Side-chain swaps in a nanobody designed against an MftR C-terminal domain

The starting design was a 120-residue nanobody set against the helices of an MftR C-terminal domain-containing protein from Actinomycetes. Every structure and outcome here was computed, and none was measured.

Target sequence: MTPALRERELAKHDGLIEVVVRGLRDRGVPDGLAVLAARTGWAACHHAVPRWLAEPSTGLDAHLLQAFEDLRTLSR

Starting nanobody: EVQLAESGGGLVEPGGSLRLSCAASGRDYYFILMGWGRQAPGKQRELVATILSDLIPYYVDSVKGRFTISRDNAKNTVYLQMNSLKPEDTAVYYCNAFALSPSLSSVQSWGQGTQVTVSS

Predicted starting complex, target first:
């Protein structure tokens, strides 16, 4: 993949974060928290996906929810 | 609303190679993850490989080093390059996608499948 193609692919990923932030802002989430939530959600995806591959009988959505529950427990 | 179209399956000799493709359609959907699962006769479907929109791939152990997943975000198309194929790789291969709708609802979709047969 050439550098120009890599840049275009990464720019599309950044668009995804921005769409999530806008959606959260539309629900009344302040800008700073919306960005934090979107980026944290992305980290949760990278945490959940390898766990889903190892235990596919549990759905991806359940692995994502567990990732957020783990974060909630950690932040107490 | 999200549709997946697989292609590239076929019959191949042990040690051979195949390249699978899957195009996703869905206006204004963001495809967070695309990937592949497979189901051999008499077995449960298993996951094979996934790739997130930042191009970071994940593989199950049985295919590491032999299979390579890639994606083209502009076309919403995922590919699976399968090298050093073995008879135990014989299965129907299903494309998978996890996407966000414009309203931020999640959608998970599976394709119809494409047959891969590895035999002499």
């Amino acid at each position: 993949m050439t550098p120009a193609l890599r840049e275009r692919e990464l720019a599309k990923h950044d668009g995804l974060i921005e769409v999530v932030v806008r959606g959260l802002r539309d629900r009344g989430v302040p800008d700073g928290l919306a960005v934090l939530a979107a980026r944290t959600g992305w980290a949760a995806c990278h945490h959940a996906v390898p766990r889903w591959l190892a235990e596919p009988s549990t759905g991806l959505d359940a692995h994502l929810l567990q990732a957020f529950e783990d974060l909630r427990t950690l932040s107490r | 609303e999200v549709q997946l179209a697989e292609s590239g399956g076929g019959l191949v000799e042990p040690g051979g190679s195949l390249r699978l493709s899957c195009a996703a359609s869905g206006r204004d959907y963001y495809f967070i993850l695309m990937g592949w699962g497979r189901q051999a006769p008499g077995k449960q479907r298993e996951l094979v490989a996934t790739i997130l929109s930042d191009l970071i791939p994940y593989y199950v152990d049985s295919v590491k080093g032999r299979f390579t997943i890639s994606r083209d975000n502009a076309k919403n198309t995922v590919y699976l390059q399968m090298n050093s194929l073995k008879p135990e790789d014989t299965a129907v291969y299903y494309c998978n996608a996890f996407a966000l709708s414009p309203s931020l609802s999640s959608v998970q979709s599976w394709g119809q499948g494409t047959q891969v047969t590895v035999s002499s």

Residues are numbered sequentially along each chain, without an antibody numbering scheme. The binder's CDR2 loop lay along the target's W42, C45, H46 and V49 and reached toward E9. CDR1 met the target's L16, V19, W42, V49 and W52, CDR3 touched V20, G23, R27, L60 and L64, and the framework added contacts at either side. Every swap was in the binder, and each design was compared with the reference, the best design up to that point.

The first design made L55I in CDR2, where leucine had rested against the target's M1 and E9. With this swap included, the binder was predicted to underperform the reference. Isoleucine kept no lasting contact, and the binder's L52 lost the target's V49. Branching next to the backbone may have fitted this loop less well.

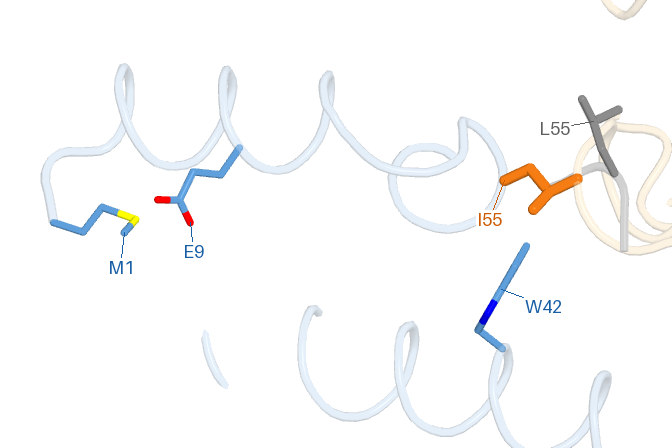
L55I near the target's M1, E9 and W42, with the old side chain gray, the new one orange and target residues blue. Here and below, any dashes link polar atoms that lie close in one sampled model; the text goes by what most predictions agree on, which may be fewer bonds.

L52Y and L55R came together in CDR2. L52 had nestled among the target's W42, C45, H46 and V49, while L55 had met M1 and E9. All told, the variant was predicted to bind more weakly. Tyrosine kept leucine's partners and hydrogen-bonded to the backbone of C45 and H46, but arginine found no partner, and the binder's D54 and Y58 lost their hydrogen bonds to H46. The new bonds may not have repaid those losses.

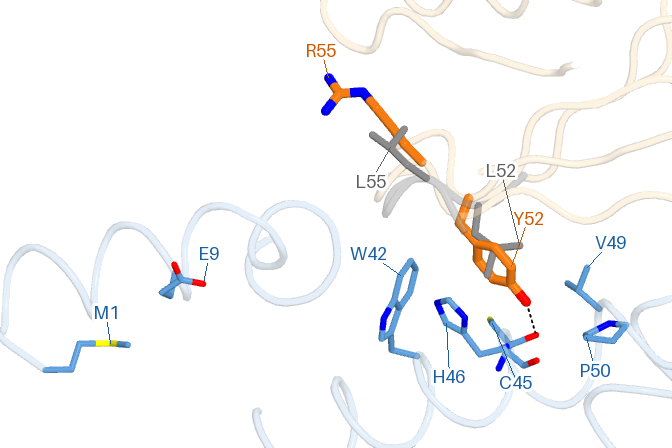
L52Y and L55R with the target's M1, E9, W42, C45, H46, V49 and P50.

The next design paired L33I in CDR1 with L100V in CDR3. L33 had touched the target's V49 and W52, and L100 had only grazed L16 and V20. Carrying both, the binder formed a stronger predicted interaction and became the reference. I33 kept V49 but left W52, V100 made no lasting contact, and the binder's T50 now reached V49 too. A snugger fit around V49 was plausible, though neither swap could be credited alone.

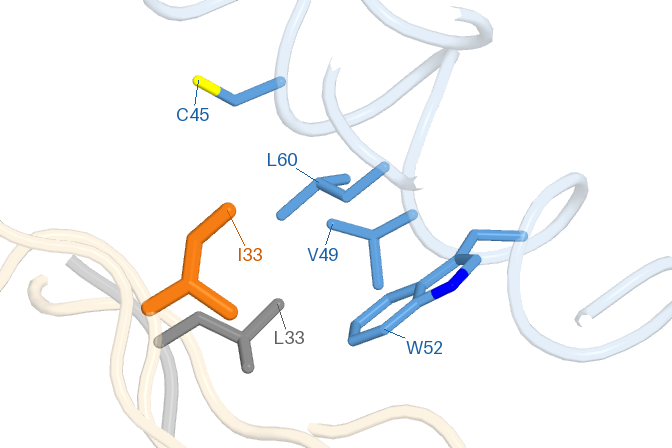
L33I among the target's C45, V49, W52 and L60.

I33P replaced the isoleucine lying against the target's V49. After this swap, the binder showed a loss in predicted affinity. Proline left V49 and merely brushed L60. Its ring has little reach and constrains the backbone, so it probably could not fill the same hydrophobic space.

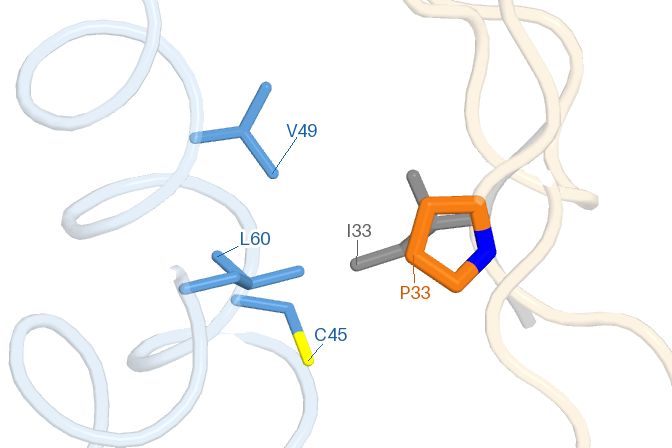
I33P with the target's C45, V49 and L60.

Y30F in CDR1 was combined with Q108L in CDR3. Y30 had covered the target's L16 and V19, and Q108 had leaned on L60. Under this variant, the modelled interaction was disfavoured. F30 kept both partners and added G15, while L108 traded L60 for W52. Each swap removed a polar group, but the contacts did not explain the decline.

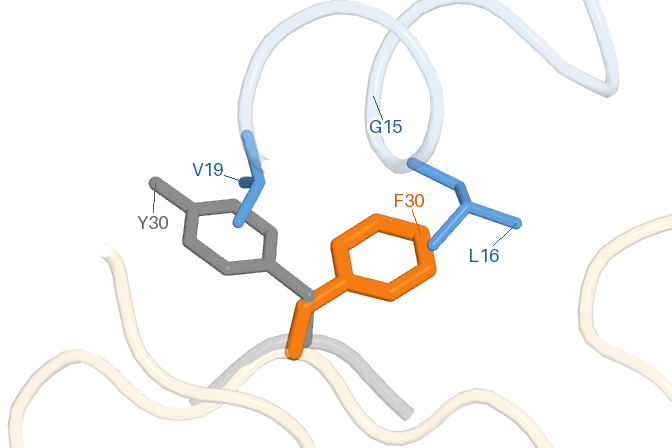
Y30F beside the target's G15, L16 and V19.

L52I and L104F altered separate patches. L52 had met the target's W42, C45, H46 and V49, and L104 in CDR3 had lain over V20, G23, L24 and R27. With these swaps included, the binder was expected to fall far short of the reference. I52 lost W42, whereas F104 kept all of leucine's partners. Shape may have mattered, since both replacements were still hydrophobic.

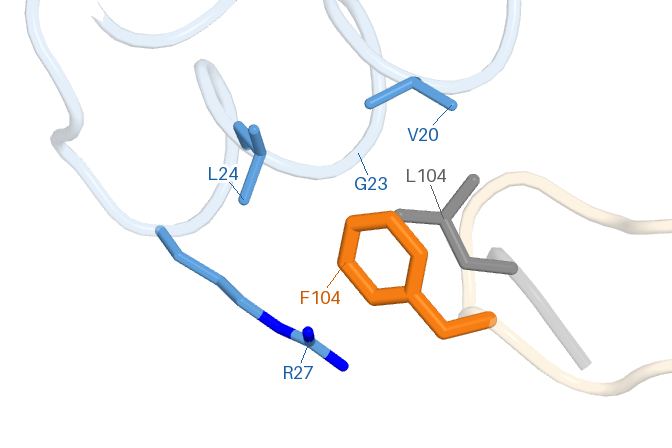
L104F over the target's V20, G23, L24 and R27.

S53I and Y59V both fell in CDR2. S53 had hydrogen-bonded to the target's H13, and Y59 had lightly touched L53. Overall, the variant was computed to bind more weakly. I53 pressed against K12, H13 and W42, while V59 still only skimmed L53. Wider nonpolar contact may have been poor payment for serine's hydrogen bond, although the swap at 59 could also have contributed.

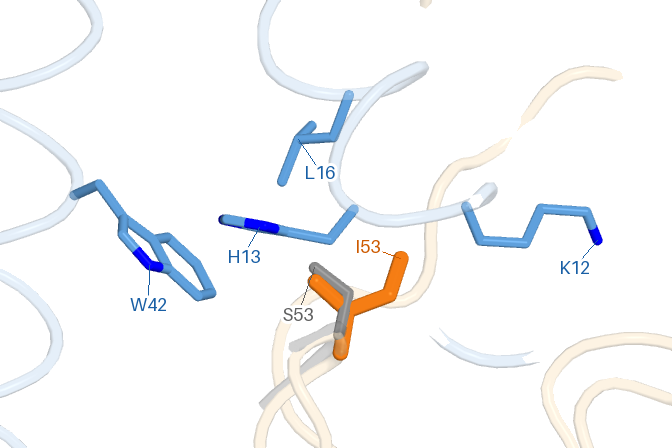
S53I among the target's K12, H13, L16 and W42.

S101N changed a CDR3 residue that had no persistent contact with the target. Carrying it, the binder formed a stronger predicted interaction, and this became the reference, with L33I and L100V retained. N101 made no contact either. Elsewhere, the binder's S53 settled against the target's H13 and gained a hydrogen bond to W42, while L52 lost its contact with W42 and D54 its hydrogen bond there. The benefit was presumably indirect, perhaps through loop conformation.

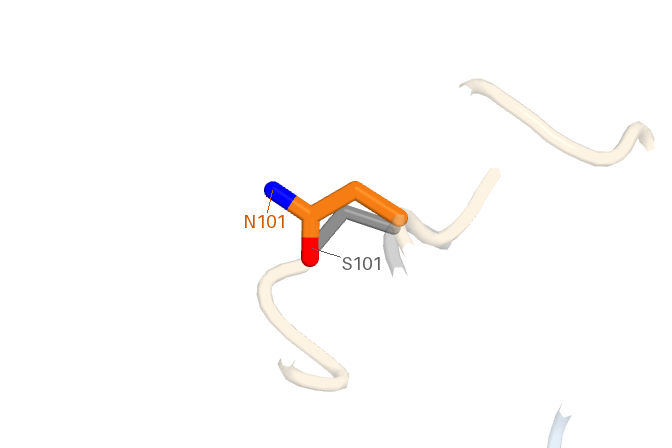
S101N, with no target residue close enough to be drawn.

Y30F was next paired with A99G in CDR3. Y30 had covered the target's L16 and V19, while A99 had no regular partner. After these swaps, predicted affinity dropped steeply. F30 touched G15 and L16 but lost V19, glycine touched nothing, and the binder's S53 lost its hydrogen bonds to H13 and W42. Either a shifted ring or a looser CDR3 could have been responsible.

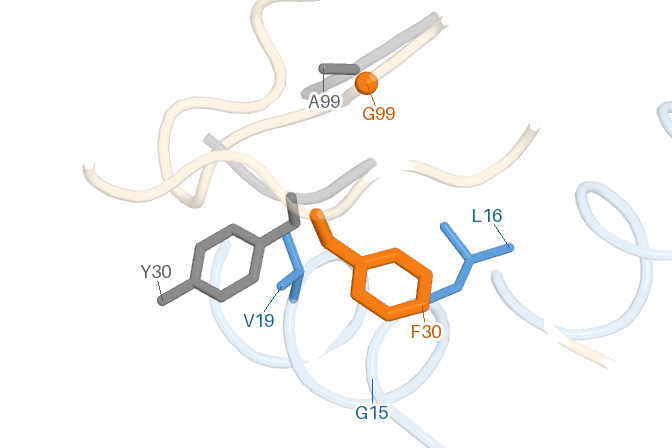
Y30F and A99G with the target's G15, L16 and V19.

Q108L was then tried alone, replacing the glutamine beside the target's L60. Under this variant, the modelled interaction was heavily disfavoured. Leucine touched both W52 and L60, yet the binder's S53 lost its bond to W42 and L55 lost the target's L10. The added hydrophobic contact may have come at the price of the fit around CDR2.

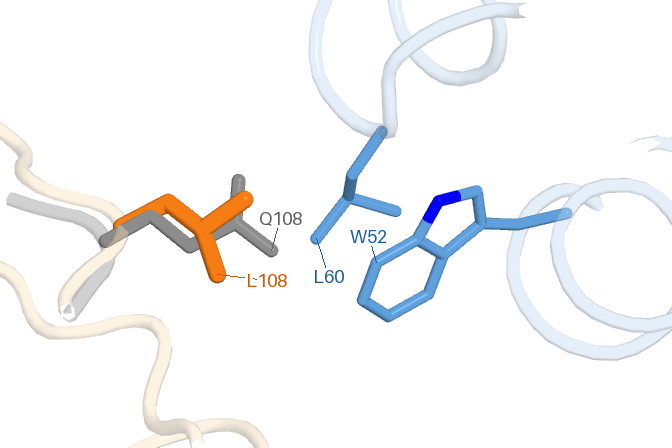
Q108L beside the target's W52 and L60.

Another design joined Y30F to L55E. Y30 had lain on the target's L16 and V19, and L55 now rested on E9 and L10. With this pair included, the binder was predicted to trail the reference by a wide margin. F30 again exchanged V19 for G15, and E55 held no contact. Repulsion from E9 was possible, but isoleucine and arginine had also lost touch here, suggesting that leucine's fit mattered beyond charge.

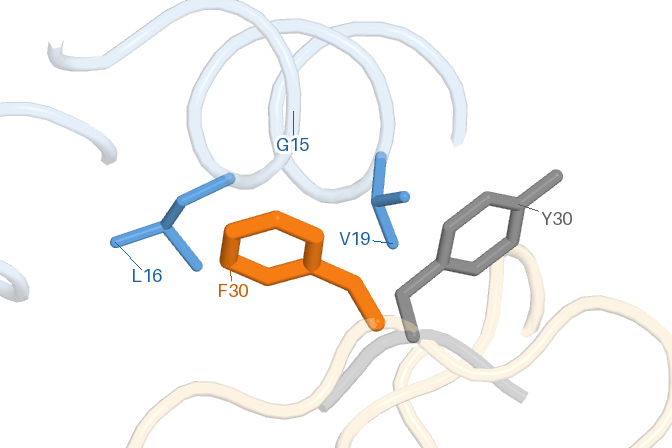
Y30F with the target's G15, L16 and V19.

Y58N and L104V each shortened a side chain. Y58 in CDR2 had hydrogen-bonded to the target's H46 and contacted V49 and P50, while L104 had covered V20, G23 and L24. Taken together, they gave much weaker predicted binding. N58 retained only V49, whereas V104 kept leucine's partners. That pointed toward the loss of tyrosine's reach and ring, without clearing the valine.

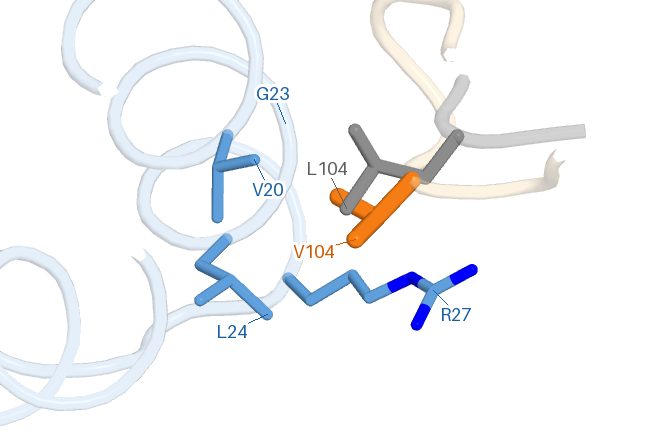
L104V near the target's V20, G23, L24 and R27.

Y30F was also combined with I56T in CDR2. Y30 had touched the target's L16 and V19, and I56 had touched H46. Carrying these swaps, the binder formed a far weaker modelled interaction. T56 stayed against H46, F30 lost V19, and the binder's I33 and S53 lost the target's C45 and H13, respectively. Threonine's smaller nonpolar surface may have added to the cost of these shifts.

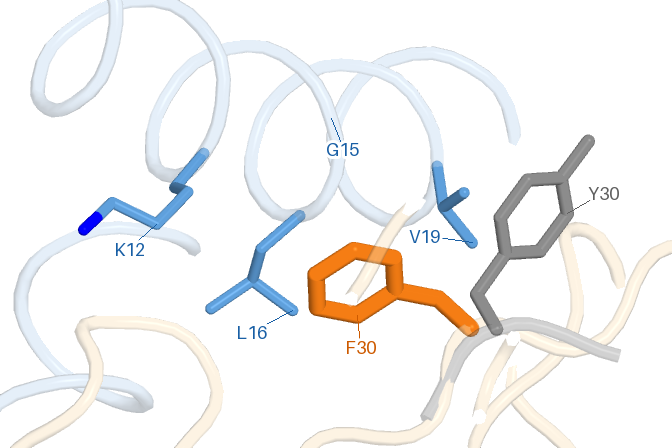
Y30F near the target's K12, G15, L16 and V19.

Y30F and Q108L were tried together again, now alongside N101, replacing residues that had touched the target's L16 and V19, and L60, respectively. After these swaps, the binder showed a large loss in predicted affinity. F30 met G15 and L16, L108 met W52 and L60, and the binder's S53 came away from H13. Q108L alone had already been very costly, so the share due to Y30F remained unclear.

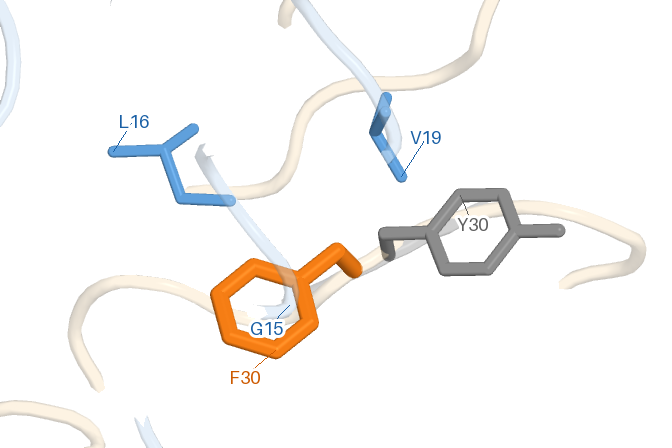
Y30F against the target's G15, L16 and V19.

S103Y enlarged a CDR3 residue that had formed a backbone hydrogen bond with the target's R27. Under this variant, the computed interaction was strongly disfavoured. The bond survived, but the ring gained no contact, and the binder's I33 lost C45 while S53 lost its bond to W42. Local contacts offered no explanation, though the bulk may have disturbed the loop.

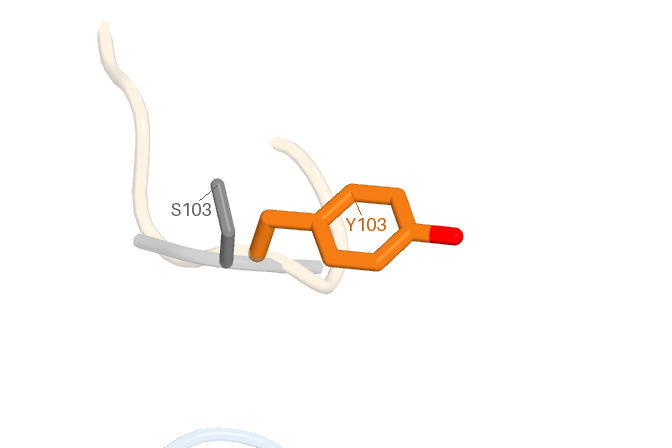
S103Y, with no target residue within drawing range.

L55G removed the side chain that had rested on the target's E9 and L10. With this swap included, the binder was predicted to perform far below the reference. Glycine made no lasting contact, and the nearby binder residue S53 lost its bonds to H13 and W42. As the other replacements at 55 had suggested, leucine probably helped seat this end of CDR2.

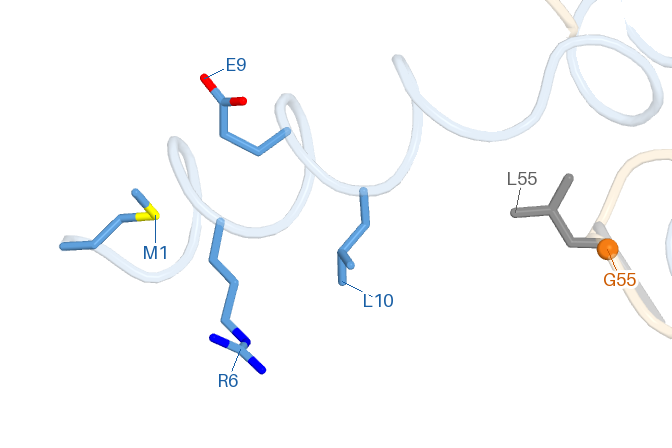
L55G near the target's M1, R6, E9 and L10.

I33T and L52A changed residues that had shared the target's C45 and V49, with L52 also touching H46. All told, the variant was predicted to bind much more weakly. The nanobody took a different pose, with T33 against V49 and P50 and A52 hardly reaching H46. Stripping hydrophobic bulk from both positions probably undermined the central anchor.

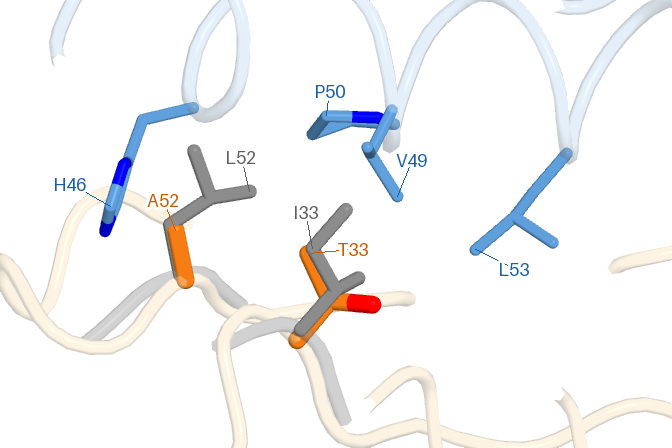
I33T and L52A with the target's H46, V49, P50 and L53, the old binder laid onto the new pose.

I33Y was paired with L104S. I33 had met the target's C45 and V49, and L104 had covered V20, G23 and L24. Carrying both, the binder formed a far weaker predicted interaction. Y33 lay against W52 and L60 instead, and S104 only grazed G23. Tyrosine seemed too large for isoleucine's place, and serine too small and polar for leucine's.

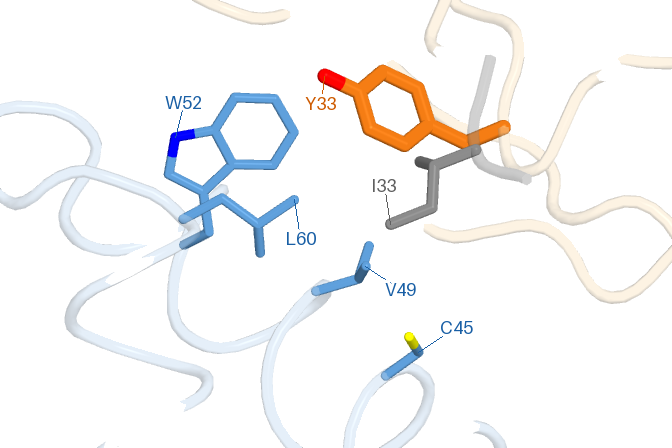
I33Y among the target's C45, V49, W52 and L60.

The best design overall carried L33I, L100V and S101N. Its interface was modelled with confidence, and it was predicted to bind far better than the start.

Final nanobody: EVQLAESGGGLVEPGGSLRLSCAASGRDYYFIIMGWGRQAPGKQRELVATILSDLIPYYVDSVKGRFTISRDNAKNTVYLQMNSLKPEDTAVYYCNAFAVNPSLSSVQSWGQGTQVTVSS

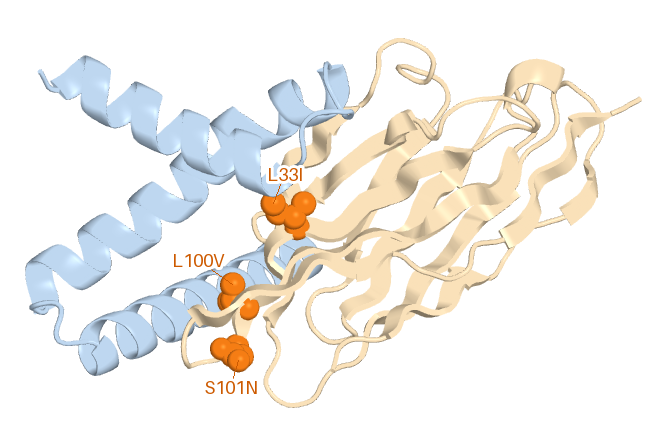
The final complex, with the target pale blue, the binder pale orange and side chains that differ from the start as orange spheres.

For this target, the predictions favoured a hydrophobic centre, with the binder's I33 and L52 against the target's C45 and V49. Around it, they favoured the binder's small, polar S53 bonding to H13 and W42, and D54 and Y58 bonding to H46. Toward the edges, they favoured the binder's L55 on the target's E9 and L10, Y30 on L16 and V19, and L104 over V20, G23 and L24, although swaps at 30, 52, 53, 58 and 104 were never tested alone and 54 was never varied. In CDR3, they preferred N101, S103 and Q108, with V100 carried along.

The predictions weighed against proline, threonine or tyrosine at binder position 33, every replacement tried at 55, tyrosine at 103 and leucine at 108. Extra hydrophobic contact was no guarantee of improvement, and many of the largest predicted losses came with S53 losing hydrogen bonds, even when the swap lay in another loop.